# Shaping a minibinder for a four-helix bundle copper-binding protein

The target is a four-helix bundle copper-binding protein from Paraburkholderia.

Target sequence: MNDADRCIEALDKCARACENCASACIAEGALPEMEKCIRLDLDCASLCRFTSAALARDTEFMRDFCDLCARICDSCADECGRHPPAHCQACSDACRACAEACRAL

Starting binder: MNKFIENIFSGMRSAALEMGSKEEFKEYLEDLIKQTKNEDEKAILKILKDFFLANFDEYKEIKKLLS

Backbone model:
Amino acid sequence: MNDADRCIEALDKCARACENCASACIAEGALPEMEKCIRLDLDCASLCRFTSAALARDTEFMRDFCDLCARICDSCADECGRHPPAHCQACSDACRACAEACRAL
Amino acid sequence: MNKFIENIFSGMRSAALEMGSKEEFKEYLEDLIKQTKNEDEKAILKILKDFFLANFDEYKEIKKLLS
């Protein structure tokens, strides 16, 4: 498995974790203190899915989009890591791993 | 190039959240692309256009849920 395949795997796992976290936060009432977390989860999930597909297609400017994705994933990880629920912590961990994989590529 | 992409991503996200219709948003993106002369920047804008058009309904749902 090459570095691009590893990055795609991390991106896909991160997107799933962020979707699960956003869904769980909404199901718990979309509390005001979770608003930023929900927003970042959905931004990160969408961008991770986009970047995964772009890497699979070997899209032009791939490095630039990976760099953007790493920044968004770090922001999401910082925010989600502030919140106790298990789904927030799992999302934070997945986002950190994804950001690291994107920077390593 | 990284600063250009970051600025455009932020701007397009804000526009997607604020504009009332997907058609209005699409016209905004197409006009921005038409006004852009640098070929690399134009190519990036087209990629981001596809991203934000594909996700426009999701951004409207986010705004609705968080209102």

All structures and outcomes here are computed predictions, assessed at the binding interface, rather than measurements.

## Around target Phe61, Phe65 and Leu68

Round 1 pairs I44W with L48V. Binder Ile44 rests on target Phe61, and binder Leu48 on target Phe65. The variant is thought to be less able to bind the target, so the starting design remains the running best. No reliable binding arrangement emerges. Tryptophan may crowd the site or valine may fall short, but their effects cannot be separated.

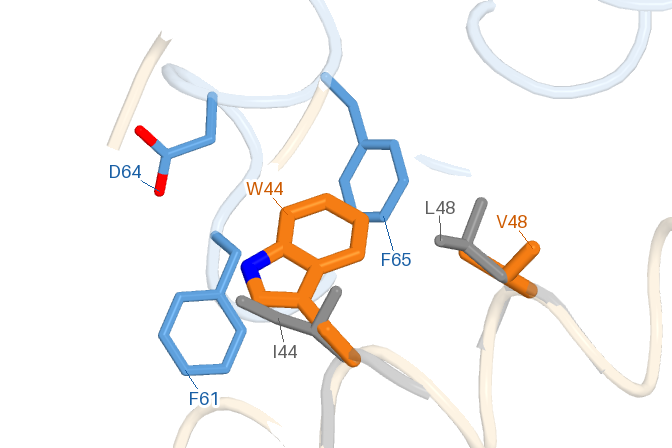
I44W and L48V, laid onto the earlier pose, with old side chains gray, new ones orange, and target Phe61, Asp64 and Phe65 blue. The close-ups each come from a single predicted structure, whose polar contacts are dashed; the text counts only contacts that most of the models share.

Round 2 makes N2S and I5L. Binder Asn2 hydrogen-bonds to target Asp67, while binder Ile5 lies against target Asp64 and Leu68. Following these substitutions, the binder is predicted to bind more strongly, and both carry forward. Ser2 only grazes the target, whereas Leu5 keeps isoleucine's partners and adds target Phe65. Leucine's shape may fit better, though either change could be responsible.

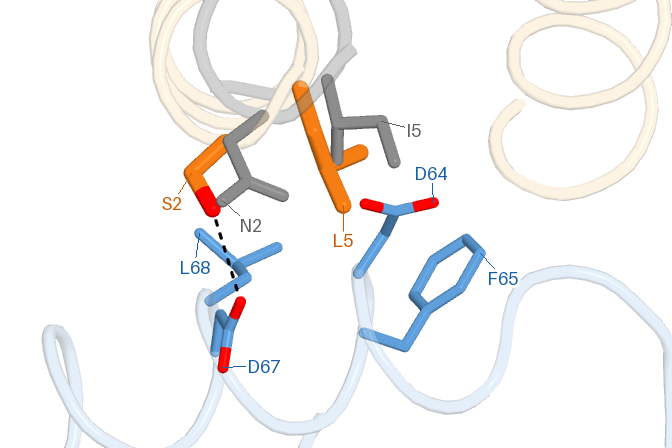
I5L and N2S beside target Asp64, Phe65, Asp67 and Leu68.

Round 3 tries L5K, replacing the leucine that touches target Asp64, Phe65 and Leu68. Versus the running best, it is modelled to bind far worse and is dropped. The binder cannot be placed with confidence. Despite the nearby aspartate, lysine's charge probably sits badly among hydrophobic neighbours.

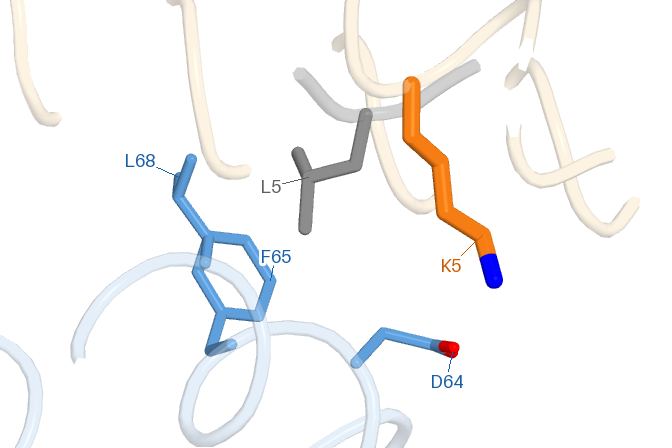
L5K, laid onto the earlier pose, beside target Asp64, Phe65 and Leu68.

## Binder helix 1 and the end of helix 3

Round 4 makes L66A, where binder Leu66 lies against target Glu35, Ile38 and Arg39. The predicted outcome is a large loss of binding, so leucine stays. The variant has no dependable placement. Alanine is probably too short to cover the target's isoleucine and the carbon stretches of its charged neighbours.

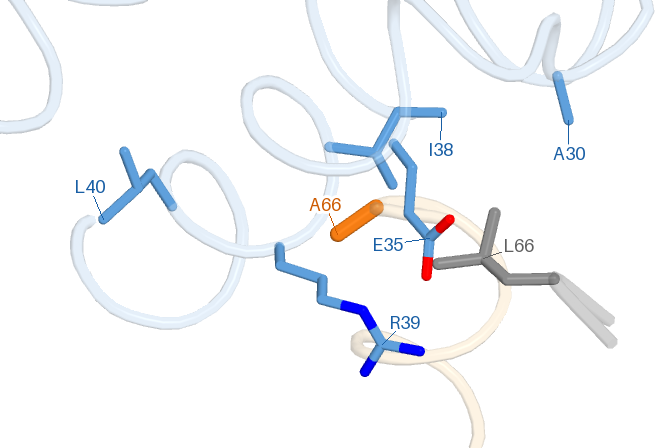
L66A, laid onto the earlier pose, near target Glu35, Ile38 and Arg39.

Round 5 combines E6K and L17V. Binder Glu6 touches target Leu68 and forms a salt bridge with target Arg71; binder Leu17 just brushes target Arg39. With both engineered in, the target is expected to find the binder a far looser partner, and neither is kept. The pose becomes uncertain. Lysine facing arginine could turn attraction into repulsion, although L17V may contribute.

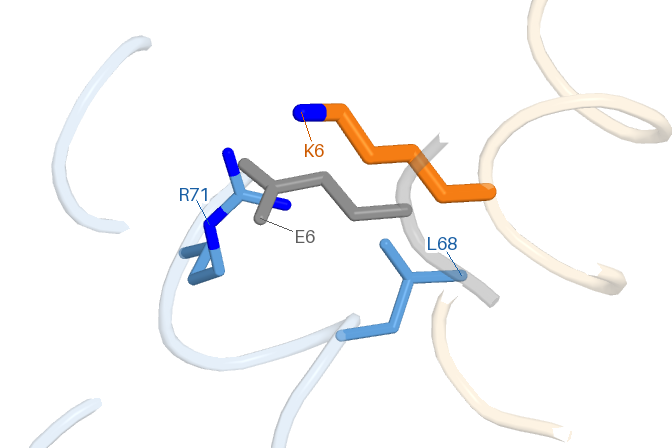
E6K beside target Leu68 and Arg71.

Round 6 pairs E6D, at that same salt bridge, with I62S, where binder Ile62 meets target Leu42. This variant is thought to be much less able to bind and is set aside. Its contacts cannot be read reliably. Aspartate keeps the charge but shortens the reach, while serine gives up hydrophobic surface; either could matter.

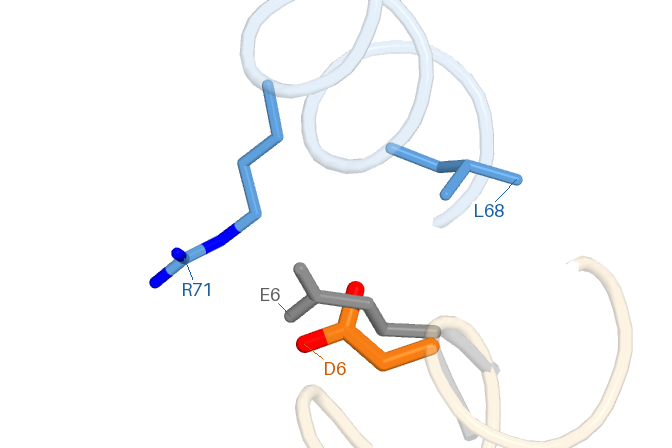
E6D, laid onto the earlier pose, beside target Leu68 and Arg71.

Round 7 makes L5I and L66D, changing the binder leucines that meet target Phe65 and Ile38, respectively. Following these substitutions, predicted binding is far weaker, and both leucines stay. No convincing pose is found. The starting design accommodates Ile5, so suspicion falls on an aspartate placed near target Glu35 and Ile38, though this round does not isolate it.

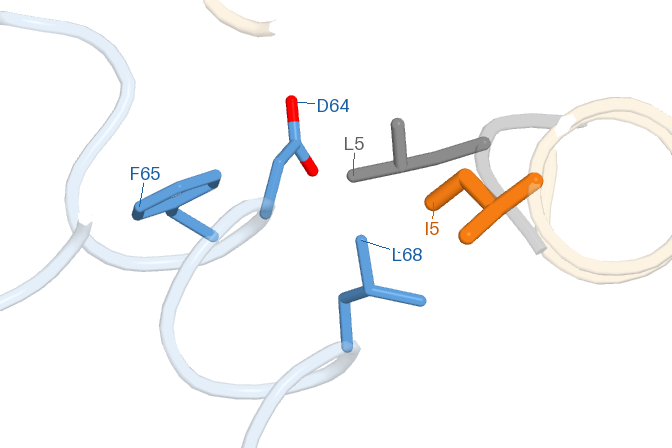
L5I beside target Asp64, Phe65 and Leu68.

Round 8 tests F9L, where binder Phe9 currently leans on target Leu68. Versus the running best, it is computed to bind far worse and is discarded. The binder's position is left unresolved. Leucine is also hydrophobic, which suggests that the ring's size or flat shape matters here.

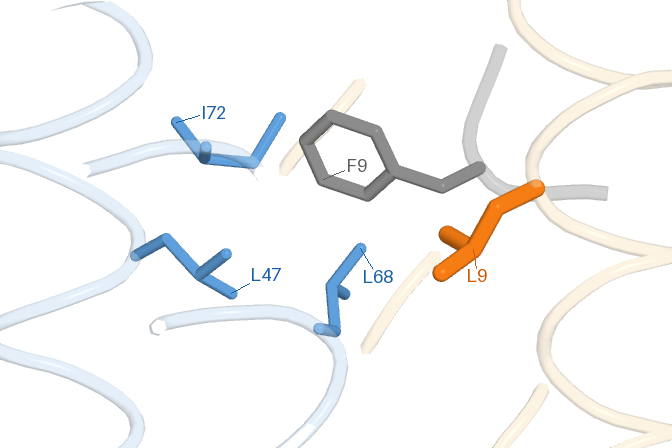
F9L among target Leu47, Leu68 and Ile72.

## Around target Ile38 and Arg39

Round 9 tries L66F at the leucine touching target Glu35, Ile38 and Arg39. The outcome is a predicted gain in binding, making this the running best. Binder Phe66 keeps target Glu35 and Ile38 and trades Arg39 for Ala30. Elsewhere, binder Ile62 picks up target Arg39, and binder Ser2 hydrogen-bonds to target Asp64. Together with the alanine and aspartate variants, this suggests that position 66 suits hydrophobic bulk.

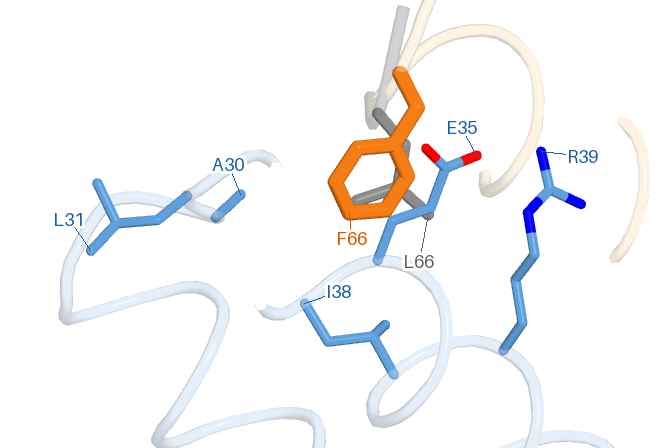
L66F beside target Ala30, Glu35, Ile38 and Arg39.

Round 10 makes I62F, one helical turn away, where binder Ile62 touches target Arg39 and Leu42. With this substitution, the target is expected to find the binder a tighter partner, and it carries forward. Binder Phe62 lies across target Glu35, Ile38 and Arg39, plausibly covering the patch more fully. Helix 1 contacts change too: binder Ser2 exchanges hydrogen bonds with target Asp64 and Asp67 for one with Arg71, while binder Phe9 and Arg13 reach target Asp43 and Arg39, respectively.

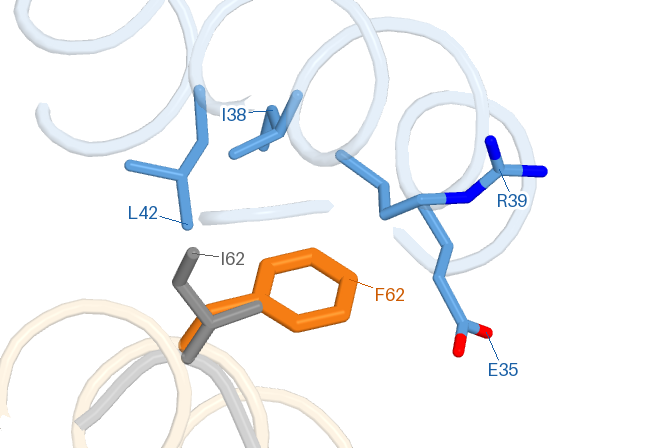
I62F beside target Glu35, Ile38, Arg39 and Leu42.

Round 11 combines R13H and L65E. Binder Arg13 forms a salt bridge with target Asp43 and lies against the similarly charged target Arg39; binder Leu65 touches target Ile26. The variant is thought to be far less able to bind and is dropped. The pose shifts, His13 makes a hydrogen bond in place of the salt bridge, and Glu65 finds no lasting partner. Losing the charge pair, the hydrophobic contact or both could explain this.

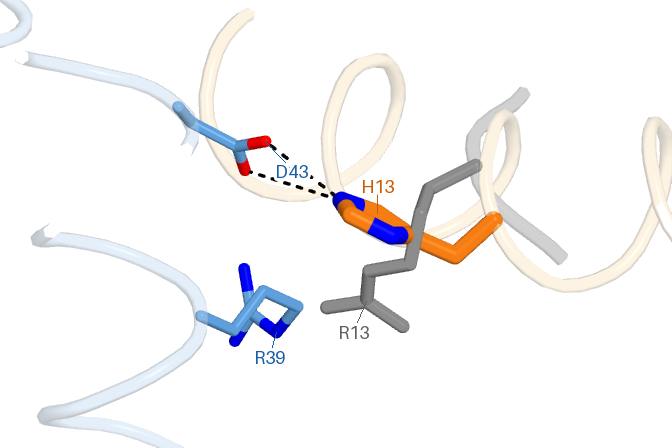
R13H near target Arg39 and Asp43, with the old binder laid onto the new pose.

## Around target Leu47 and Phe50

Round 12 makes I47L and F51L. Binder Ile47 touches target Phe50 and Phe65, and binder Phe51 covers target Ser46, Leu47 and Phe50. Following these substitutions, the binder is predicted to bind more strongly, and both join the running best. Binder Leu47 now meets target Phe61 and Phe65, while binder Leu51 keeps the ring's partners. Binder Leu48 gains target Phe50 and binder Phe66 gains target Pro32, although binder Leu5 leaves target Asp64 and Leu68. Helix 3 may settle more snugly, but neither substitution can be credited alone.

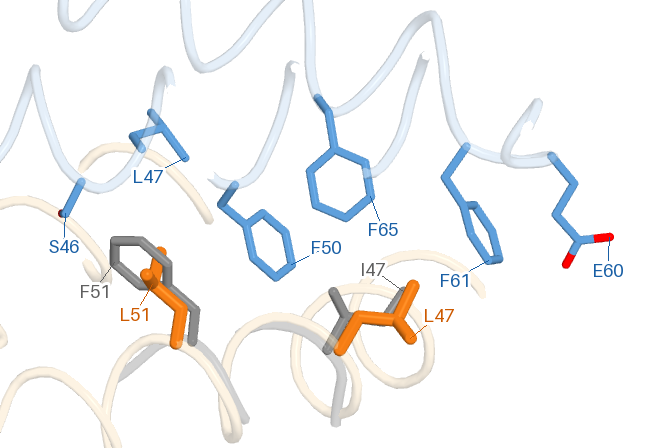
F51L and I47L near target Ser46, Leu47, Phe50, Phe61 and Phe65.

Round 13 tries F9N, with binder Phe9 now against target Asp43, Leu47 and Ile72. Versus the running best, it is modelled to bind far worse, so phenylalanine stays. No trustworthy pose results. Small, polar asparagine probably cannot fill this largely hydrophobic site, consistent with the preference for a ring suggested by F9L.

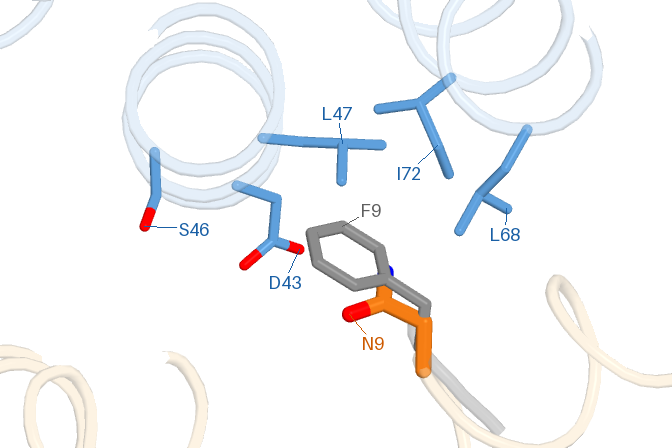
F9N among target Asp43, Leu47, Leu68 and Ile72.

Round 14 makes L47M, where binder Leu47 touches target Phe61 and Phe65. The computed outcome is no real change in binding, and leucine is retained. Binder Met47 contacts only target Phe65. The position seems to tolerate hydrophobic side chains of similar size.

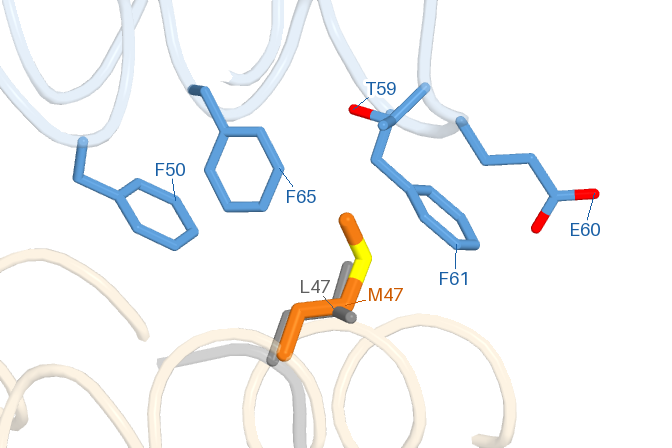
L47M near target Phe50, Phe61 and Phe65.

## Around target Leu42, Asp43 and Ser46

Round 15 tests R13M, replacing the arginine that lies against target Arg39 and pairs with Asp43. With methionine engineered in, the target is expected to find the binder a much looser partner, so arginine stays. Binder Met13 touches target Asp43 but offers no charge. Binder Leu5 regains contacts, while binder Ile44 and Leu48 lose some. This single substitution suggests that the salt bridge outweighs any repulsion from target Arg39.

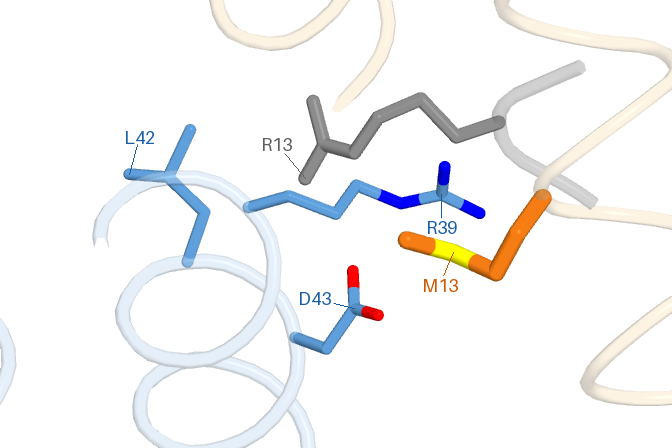
R13M beside target Arg39, Leu42 and Asp43.

Round 16 pairs E39K with E58D. Binder Glu39 has no consistent target partner, and binder Glu58 rests on target Leu42. The variant is thought to be less able to bind and is not kept. Neither new residue holds a contact, though binder Phe62 picks up target Leu42. Aspartate may be too short, but the contacts do not reveal what E39K contributes.

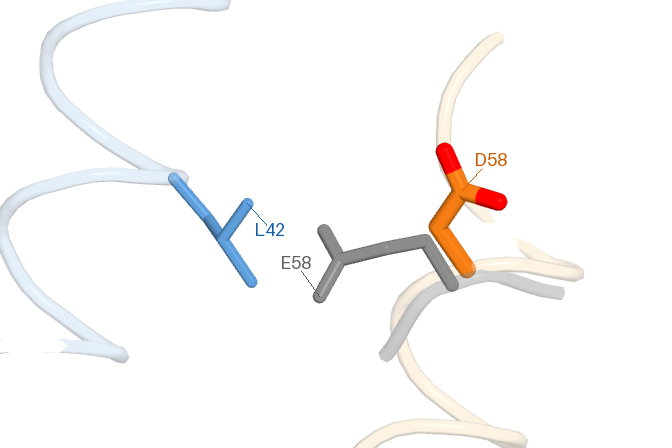
E58D beside target Leu42.

Round 17 combines R13N and L51Y. Binder Arg13 pairs with target Asp43, and binder Leu51 covers target Ser46, Leu47 and Phe50. Following these substitutions, predicted binding is far weaker, and both are dropped. Asn13 offers a hydrogen bond instead of the salt bridge, Tyr51 loses target Leu47, and binder Glu58 approaches the similarly charged target Glu19. The missing positive charge fits the other position 13 variants, though tyrosine's bulk may also hurt.

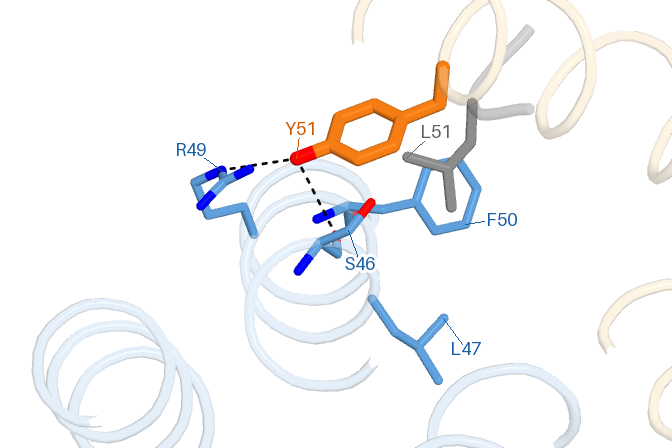
L51Y beside target Ser46, Leu47, Arg49 and Phe50.

## The whole interface

The overall best is the round 12 design, carrying N2S, I5L, I47L, F51L, I62F and L66F. It has a confidently modelled interface and is predicted to bind far better than the starting design.

Final binder: MSKFLENIFSGMRSAALEMGSKEEFKEYLEDLIKQTKNEDEKAILKLLKDLFLANFDEYKEFKKLFS

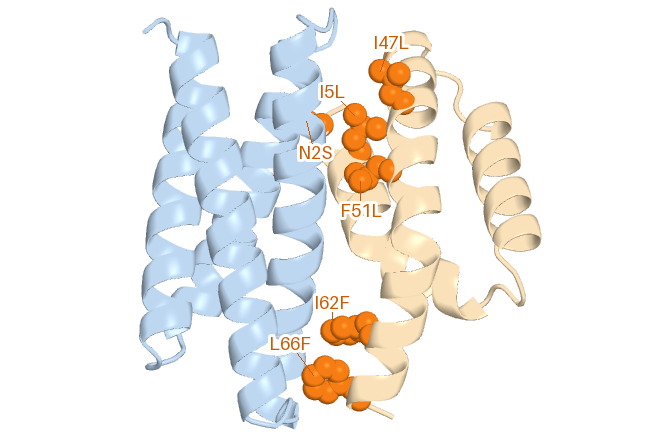
The final complex, with the target pale blue, the binder pale orange and side chains that differ from the start as orange spheres.

The predictions favor a hydrophobic face along binder helix 3. Phenylalanines at positions 62 and 66 suit the patch around target Ile38, with binder Leu65 alongside on target Ile26. Medium-sized hydrophobic residues at binder positions 44, 47, 48 and 51 suit the surface formed by target Phe50, Phe61 and Phe65, and methionine serves about as well as leucine at 47.

On binder helix 1, they favor a phenylalanine ring at position 9 and an arginine at 13 to pair with target Asp43. Glutamate at 6, facing target Arg71, and glutamate at 58 on helix 3 also appear worth keeping, though that evidence comes only from paired substitutions.

The clearest changes to avoid, by these predictions, are shrinking binder position 9 or 66, removing the charge at 13, and putting lysine at 5, even though Leu5 makes no steady contact in the final model. Paired substitutions also caution against polar or acidic residues at 62, 65 and 66.